# A nanobody interface on a plasmid stabilization system protein

A histidine, set between a proline and a glycine in a surface loop, marked the site studied here on a plasmid stabilization system protein from Gammaproteobacteria. Charged residues lay to one side of it, and leucines and tyrosines to the other.

Target sequence: MRGYRLSPQAEQTLEDVISWTIEHFGVGQAERYKDQLISRLAELAANEMPHGLTCSGLLAGQRDVVDLEYYREGRHYIIYRNTFDEILVLDFVHGSRDLKAILDELS

Starting nanobody sequence: QVQLVESGGGLVQAGGSLRLSCAASGFTFDGLLVYWYRQAPGKEREWVAAIDAPIGITEYADSVKGRFTISRDNAKNTVYLQMNSLKPEDTAVYYCYVDYGGNYWGQGTQVTVSA

This is the structural model for those sequences.
Amino acid sequence: MRGYRLSPQAEQTLEDVISWTIEHFGVGQAERYKDQLISRLAELAANEMPHGLTCSGLLAGQRDVVDLEYYREGRHYIIYRNTFDEILVLDFVHGSRDLKAILDELS
Amino acid sequence: QVQLVESGGGLVQAGGSLRLSCAASGFTFDGLLVYWYRQAPGKEREWVAAIDAPIGITEYADSVKGRFTISRDNAKNTVYLQMNSLKPEDTAVYYCYVDYGGNYWGQGTQVTVSA
């Protein structure tokens, strides 16, 4: 069964998101949000519906971004590479941020 | 209460066009990815199109690319699927979907394309 893996950056960002959520909404809400994100990662890795969108249109032909996808879960974009064997989560990006600019930095 | 309602389906001859609507109530599409899926009898549900309207991303399955256009009308809190150059293989029940902290599907609207 295909799984997911977090990059070091994604691990750090997830910790930051959870810490922020604890501070503003409490431990219970943070645990539920973490579970929501993790469950979605498992579903994306299993190729369950829905699937993420490809990033190729965002990057305007600057580079062939084969396998780079994103999905919006809750308040964050999950940015990941969708490879044959796994999804590799590159980062989580708050939905208010400029996704195209961030994807340009990651690619 | 979160609800999605599809409309605009019907019977059309091959080469014709239809415009499907997905109206949301109980929430707004703001910041959400909105998907169209379809399911033909005896087949698995398949993805057709998606929109991330705030960023301007639209994507289409290869089978409909160039023929279908997904769009959003913020004032009406509605997402559309314009289907042109319809083929008999486009016959299916069409569903809209959002992830709004959970999986929300509309009831579906039937599209039938006759030869």

Every structure and outcome below came from computational prediction, and none was measured in an assay. Numbering runs sequentially along each chain, not by an antibody scheme. Each variant was made from the working design, the best found up to that point, and compared with it.

## The histidine loop and its charged flank

The first variant was Y35F+Y97F+D99N. Binder Y35 and Y97 rested on target P50, and Y35 hydrogen-bonded to the backbone of target H51. Binder D99 formed a salt bridge with target R40 and a hydrogen bond with Y71. The prediction placed the variant far below the starting design, with no reliable pose. Two hydroxyls and a charge had gone together, so the loss could not be assigned to any one.

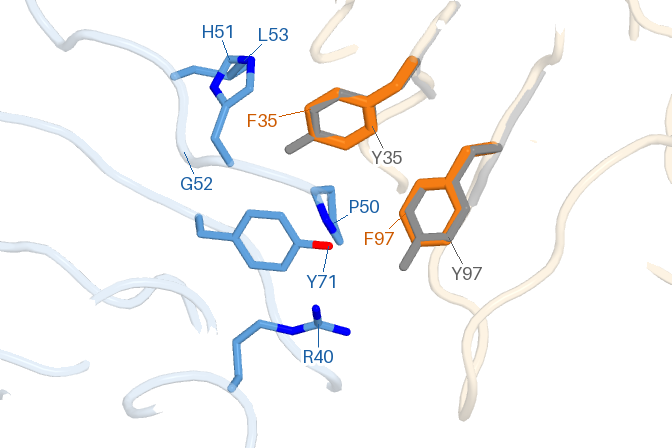
Y35F and Y97F near target P50, H51 and Y71, with old side chains in gray, new ones in orange and target residues in blue. The close-ups each come from a single predicted structure, whose polar contacts are dashed; a bond that most other predictions lack is treated as absent in the text.

D99R+Y100R altered CDR3, where D99 paired with target R40 but also lay near the like-charged E73, and Y100 made no lasting contact. The variant was expected to come out ahead, and it became the working design. R99 formed salt bridges with target E43 and E73 and lay against R40 and P50, while R100 stayed out of contact. Reaching two carboxylates probably outweighed the repulsion from R40, although the changes were not separated.

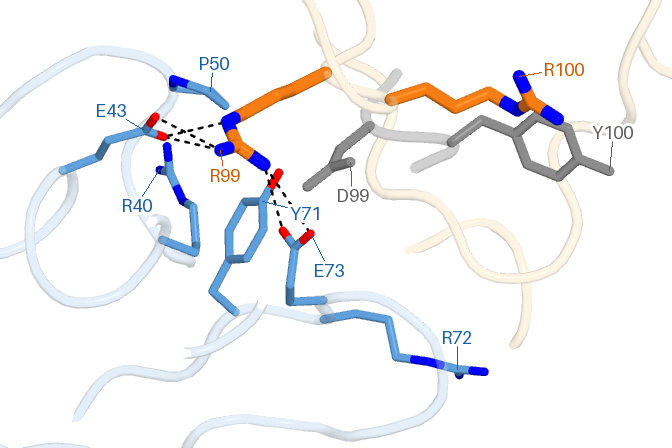
D99R and Y100R beside target R40, E43, P50 and E73.

L33S+Y35D+P54L replaced the binder leucine lying on target L53, Y71 and R72, the tyrosine at the histidine loop, and a proline that grazed R72. The computed effect was strongly unfavorable, and no dependable complex emerged. Shortening two neighboring side chains may have removed too much contact surface.

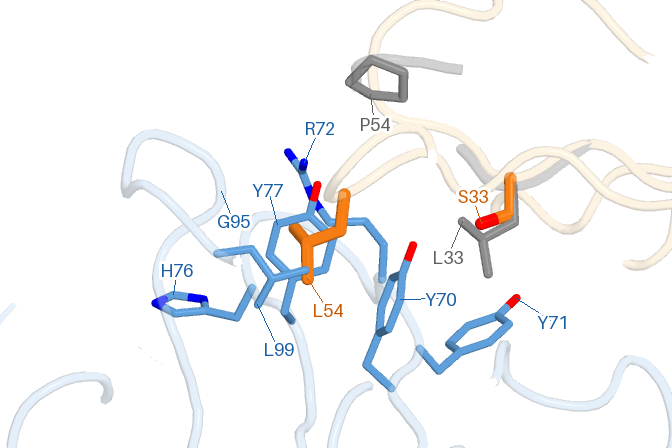
P54L and L33S, overlaid on the working design's pose, near target Y70, Y71, R72 and Y77.

Y35W+A50G enlarged the ring against target P50 and trimmed a binder alanine that only brushed L53. Modelled binding was severely impaired, with no settled pose. Tryptophan may have been too bulky, or unable to reproduce the hydrogen bond to H51.

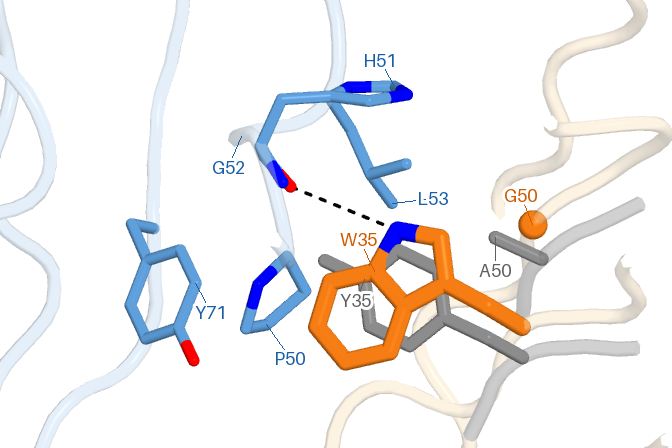
Y35W and A50G beside target P50, H51 and L53.

In G31F+D52N+Y97F, the original glycine skimmed target R72 and G74, the aspartate hydrogen-bonded to Y70 and Y77, and the tyrosine covered M49 and P50. Engagement was predicted to be greatly weakened, and the binder could not be placed reliably. Asparagine may have accepted the tyrosine hydroxyls less well than a carboxylate, but either phenylalanine could also have been responsible.

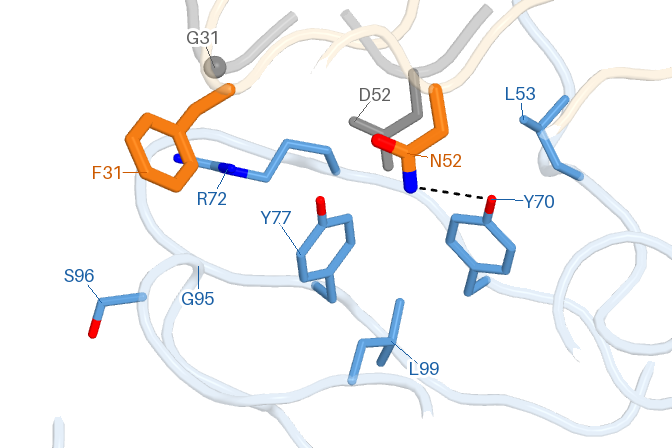
D52N and G31F near target Y70, R72 and Y77.

D52G+I57V+R99K changed the same aspartate, the isoleucine on target L58, and the arginine bridging E43 and E73. The predicted outcome was a large loss of affinity, without a credible pose. Glycine could not supply the side-chain hydrogen bonds of D52, so the variant did not establish whether lysine could stand in for arginine.

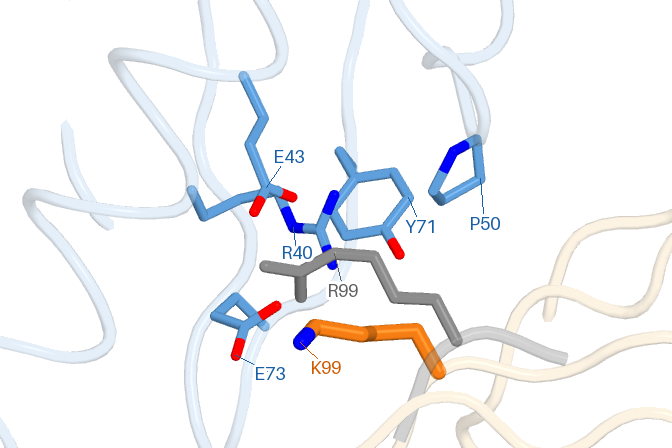
R99K among target R40, E43 and E73.

G31R+Y97P altered the glycine near target R72 and the tyrosine over M49 and P50. It ranked far below the working design in the calculation, which found no trustworthy pose. Proline removed an aromatic contact and may have distorted the binder's strand, while the new arginine risked repulsion from R72.

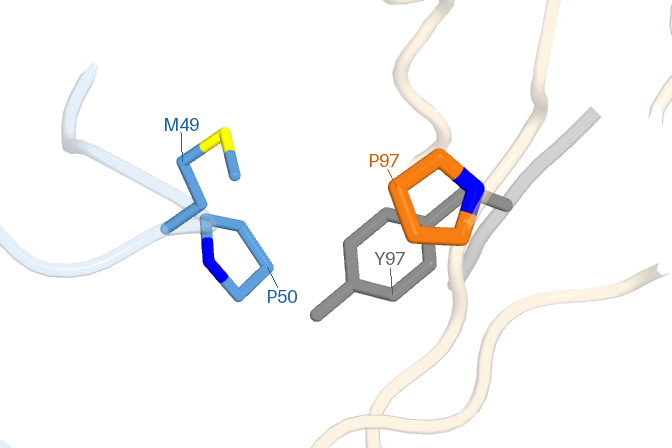
Y97P beside target M49 and P50.

R99E+N103D reversed the charge facing target E43 and E73 and replaced an asparagine that by then had no stable contact. The variant was expected to fall behind. E99 gained a salt bridge with target R40 but sat close to E73, and D103 made no steady contact. Exchanging two acidic partners for one basic partner was the likely cost.

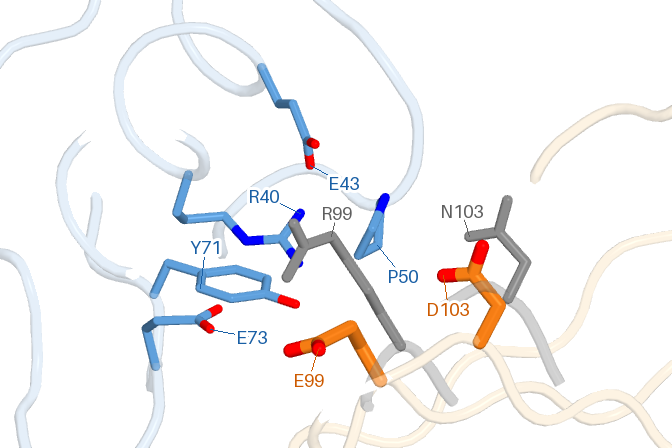
R99E and N103D near target R40, E43 and E73.

## The leucine and tyrosine patch

G31N+I57V changed the glycine at the edge of target R72 and the isoleucine against L58. The computed effect was favorable, and both changes were carried forward. N31 made a backbone hydrogen bond with R72, binder P54 settled against the same residue, and V57 still reached L58, although binder E59 lost one hydrogen bond to target T54. A closer fit around R72 may have explained the gain. I57V was evidently tolerable in this setting, which pointed to D52G or R99K in the earlier loss.

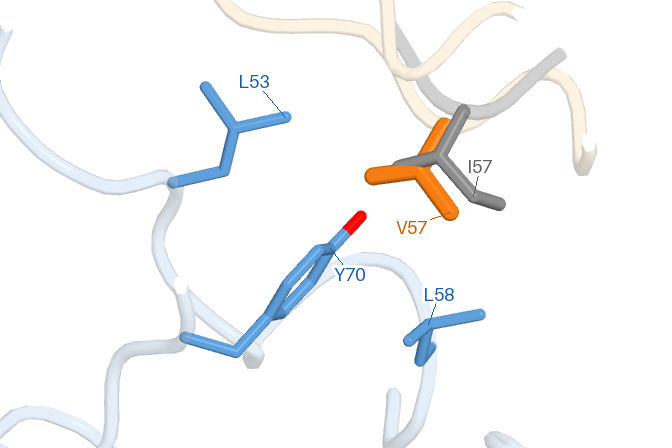
I57V beside target L53, L58 and Y70.

A53V+P54A+I55L reworked CDR2. Binder A53 had no regular partner, P54 lay on target R72, and I55 only loosely approached L58, Y70, Y77 and L99. The modelled complex showed improved binding, and this became the working design. L55 pressed against L58, Y70 and Y77, whereas A54 merely brushed Y77 and V53 stayed clear of the target. Leucine, which branches farther from the backbone than isoleucine, probably filled the patch better, enough to offset the lost hydrogen bond from binder D52 to Y77 and a rearrangement around R72.

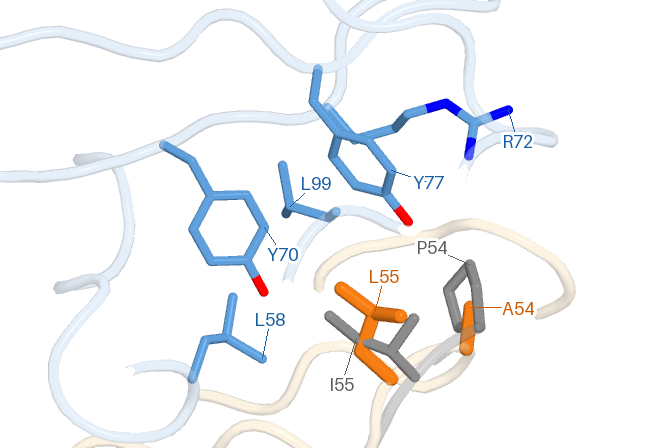
I55L and P54A near target L58, Y70, R72 and Y77.

Y35H+E59G changed the tyrosine at the histidine loop and a glutamate that lay along target L53 and T54, hydrogen-bonding to the T54 backbone. Engagement was predicted to suffer badly, and no convincing pose remained. The variant probably lost both of these holds on the loop's backbone.

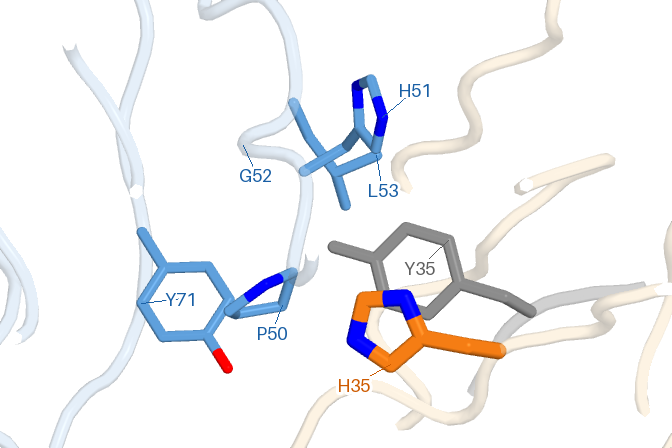
Y35H beside target P50, H51 and L53.

F29L+V53A involved two binder residues without sustained target contact. The prediction was essentially no change in affinity, and the working design was kept. Neither new side chain engaged the target, though binder N31 and L55 lost their packing against R72 and Y70, respectively. The result suggested that A53V had contributed little to the preceding gain.

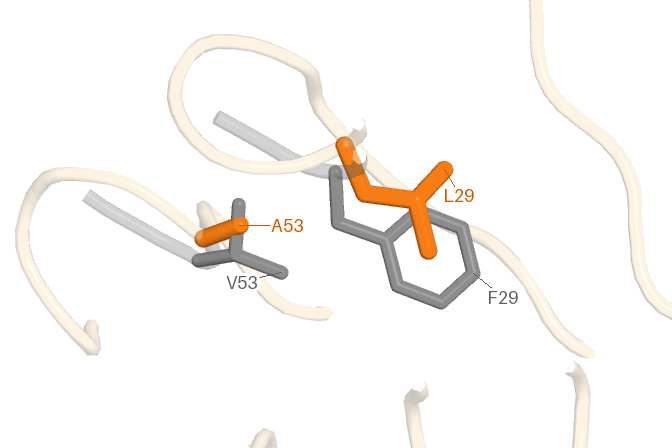
F29L and V53A, with no target residue near enough to be drawn.

## Across the binding face

N31Y+L33N replaced an asparagine that touched and hydrogen-bonded to target R72 and a leucine lying on L53 and Y71. The calculation placed the variant above the working design, which it replaced. Y31 lay against R72, N33 kept only the L53 contact, and binder V57 gained a contact with target G57. An aromatic ring can pair well with arginine, which may have helped, but the contacts offered no clear benefit from N33.

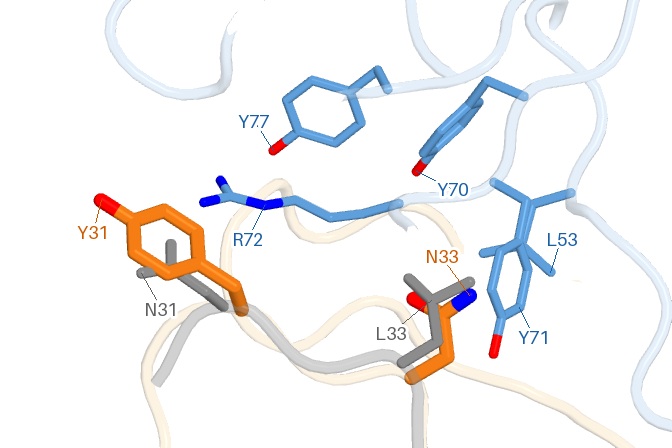
L33N and N31Y near target L53, Y71 and R72.

Y35D+R99S shortened the tyrosine against target P50 and H51 and the arginine that now touched R40 and P50 and bridged to E43 alone. The variant was expected to trail by a wide margin and had no reliable pose. Two small polar residues presumably left the area around P50 poorly covered.

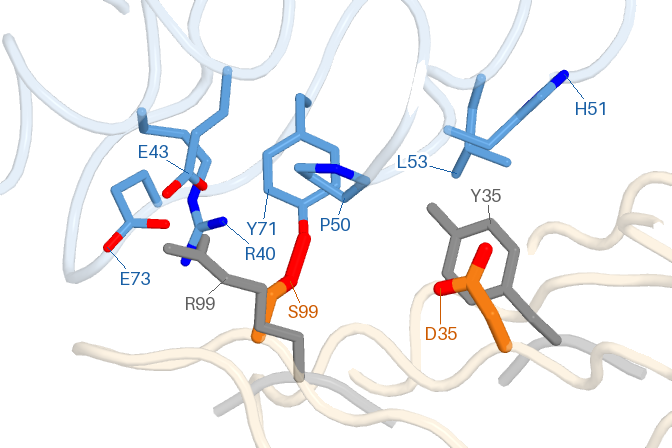
R99S and Y35D near target E43, P50 and H51.

Y31N+R99E changed the ring on target R72 and the arginine paired with E43. Its computed effect was unfavorable. N31 recovered its hydrogen bond to R72, while E99 again bridged to R40 at the price of lying near E73. This agreed with the earlier charge reversal, although losing the tyrosine may have contributed.

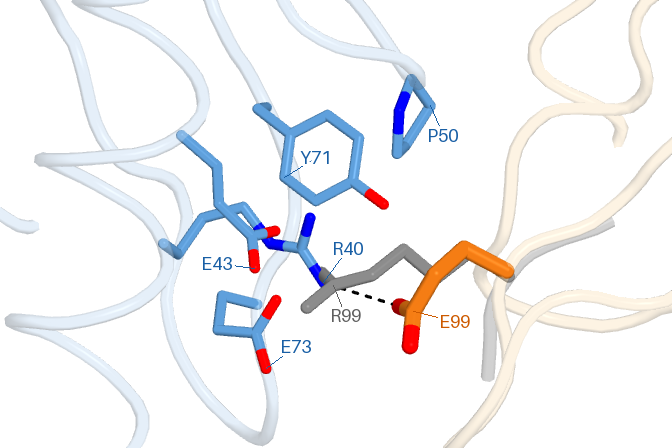
R99E among target R40, E43, P50 and E73.

Y31N+L55I replaced that same ring and the leucine spanning target L58, Y70 and Y77. Modelled binding was markedly impaired. N31 behaved as before, but I55 packed only against L58, and binder V57 lost its contacts with target L53 and G57. Because the previous variant shared Y31N and fell less far, the shape of residue 55 was probably important.

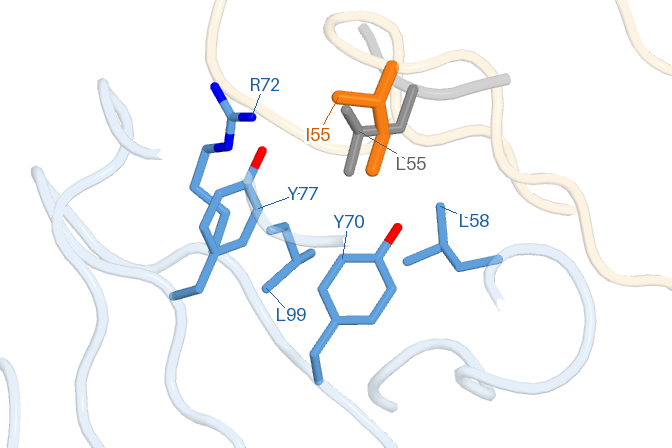
L55I beside target L58, Y70 and Y77.

L55S+R99D changed the leucine in this patch together with the arginine facing target E43. Engagement was predicted to be much poorer. S55 scarcely reached L58 and Y70, and binder V57 withdrew from target L53 and Y70. D99 paired with R40 but lay near both E43 and E73. Lost hydrophobic contact and added repulsion probably both contributed.

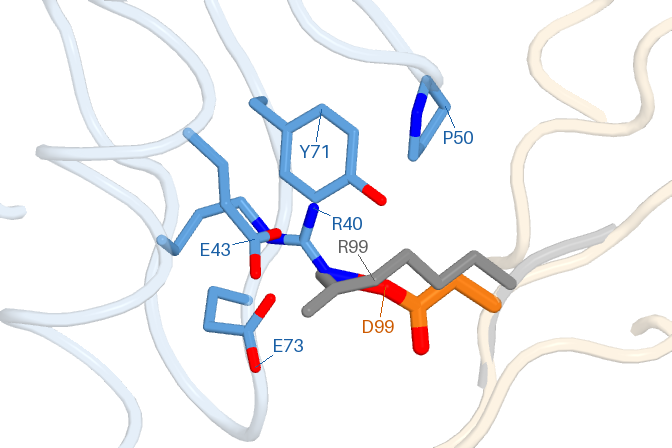
R99D among target R40, E43 and E73.

L55E+V57L+R99F altered the same two positions and the valine nestled among target L53, G57, L58 and Y70. The predicted outcome was a steep loss of affinity, with no well-defined complex. Possible causes were a charge in the hydrophobic patch, crowding at position 57 and the missing salt bridge to E43.

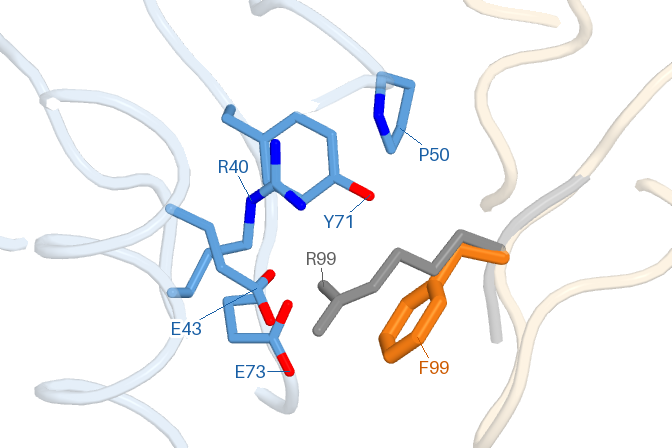
R99F, overlaid on the working design's pose, near target R40, E43 and P50.

Y35M+V57W replaced the tyrosine on target P50 and H51 and that closely surrounded valine. The prediction put it far below the working design and gave no dependable pose. Methionine lacked the hydroxyl for the H51 backbone, and tryptophan was probably too large for the valine's place.

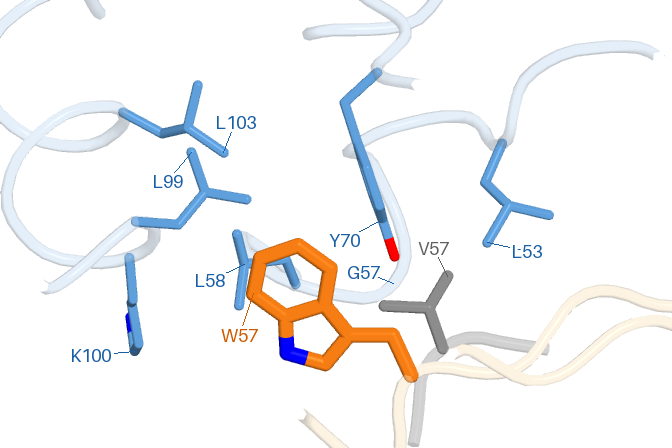
V57W near target L53, G57, L58 and Y70.

## What the predictions favored

The best design overall differed from the start by G31Y+L33N+A53V+P54A+I55L+I57V+D99R+Y100R. It ranked far above the starting nanobody, and its interface was predicted with confidence.

Final sequence: QVQLVESGGGLVQAGGSLRLSCAASGFTFDYLNVYWYRQAPGKEREWVAAIDVALGVTEYADSVKGRFTISRDNAKNTVYLQMNSLKPEDTAVYYCYVRRGGNYWGQGTQVTVSA

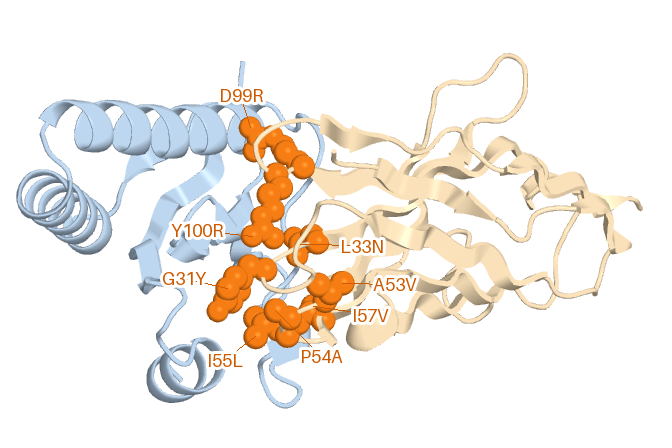
The final complex, with the target in pale blue, the binder in pale orange and the side chains that differ from the start as orange spheres.

At the histidine loop, the predictions favored aromatic cover. Binder Y35 lay on target P50 and H51 and hydrogen-bonded to the backbone, supported by Y97 and the framework residues Y37, W47 and W105 around M49, P50 and H51. Every variant that replaced Y35 or Y97 lost its pose, though each carried other changes too. The same held for binder D52 and E59, whose carboxylates hydrogen-bonded to target Y70 and the T54 backbone.

The patch around target L58, Y70 and Y77 favored leucine at binder position 55 and a compact hydrophobic residue such as valine at 57. Arginine at 99 was preferred, reaching target E43 despite the nearby R40, and tyrosine at 31 suited R72 when accompanied by N33. Binder positions 29, 53 and 100 showed no direct role. The predictions argued against acids at 99, isoleucine or polar residues at 55, bulk at 57, and removal of the side chains that hydrogen-bonded to the target's backbone.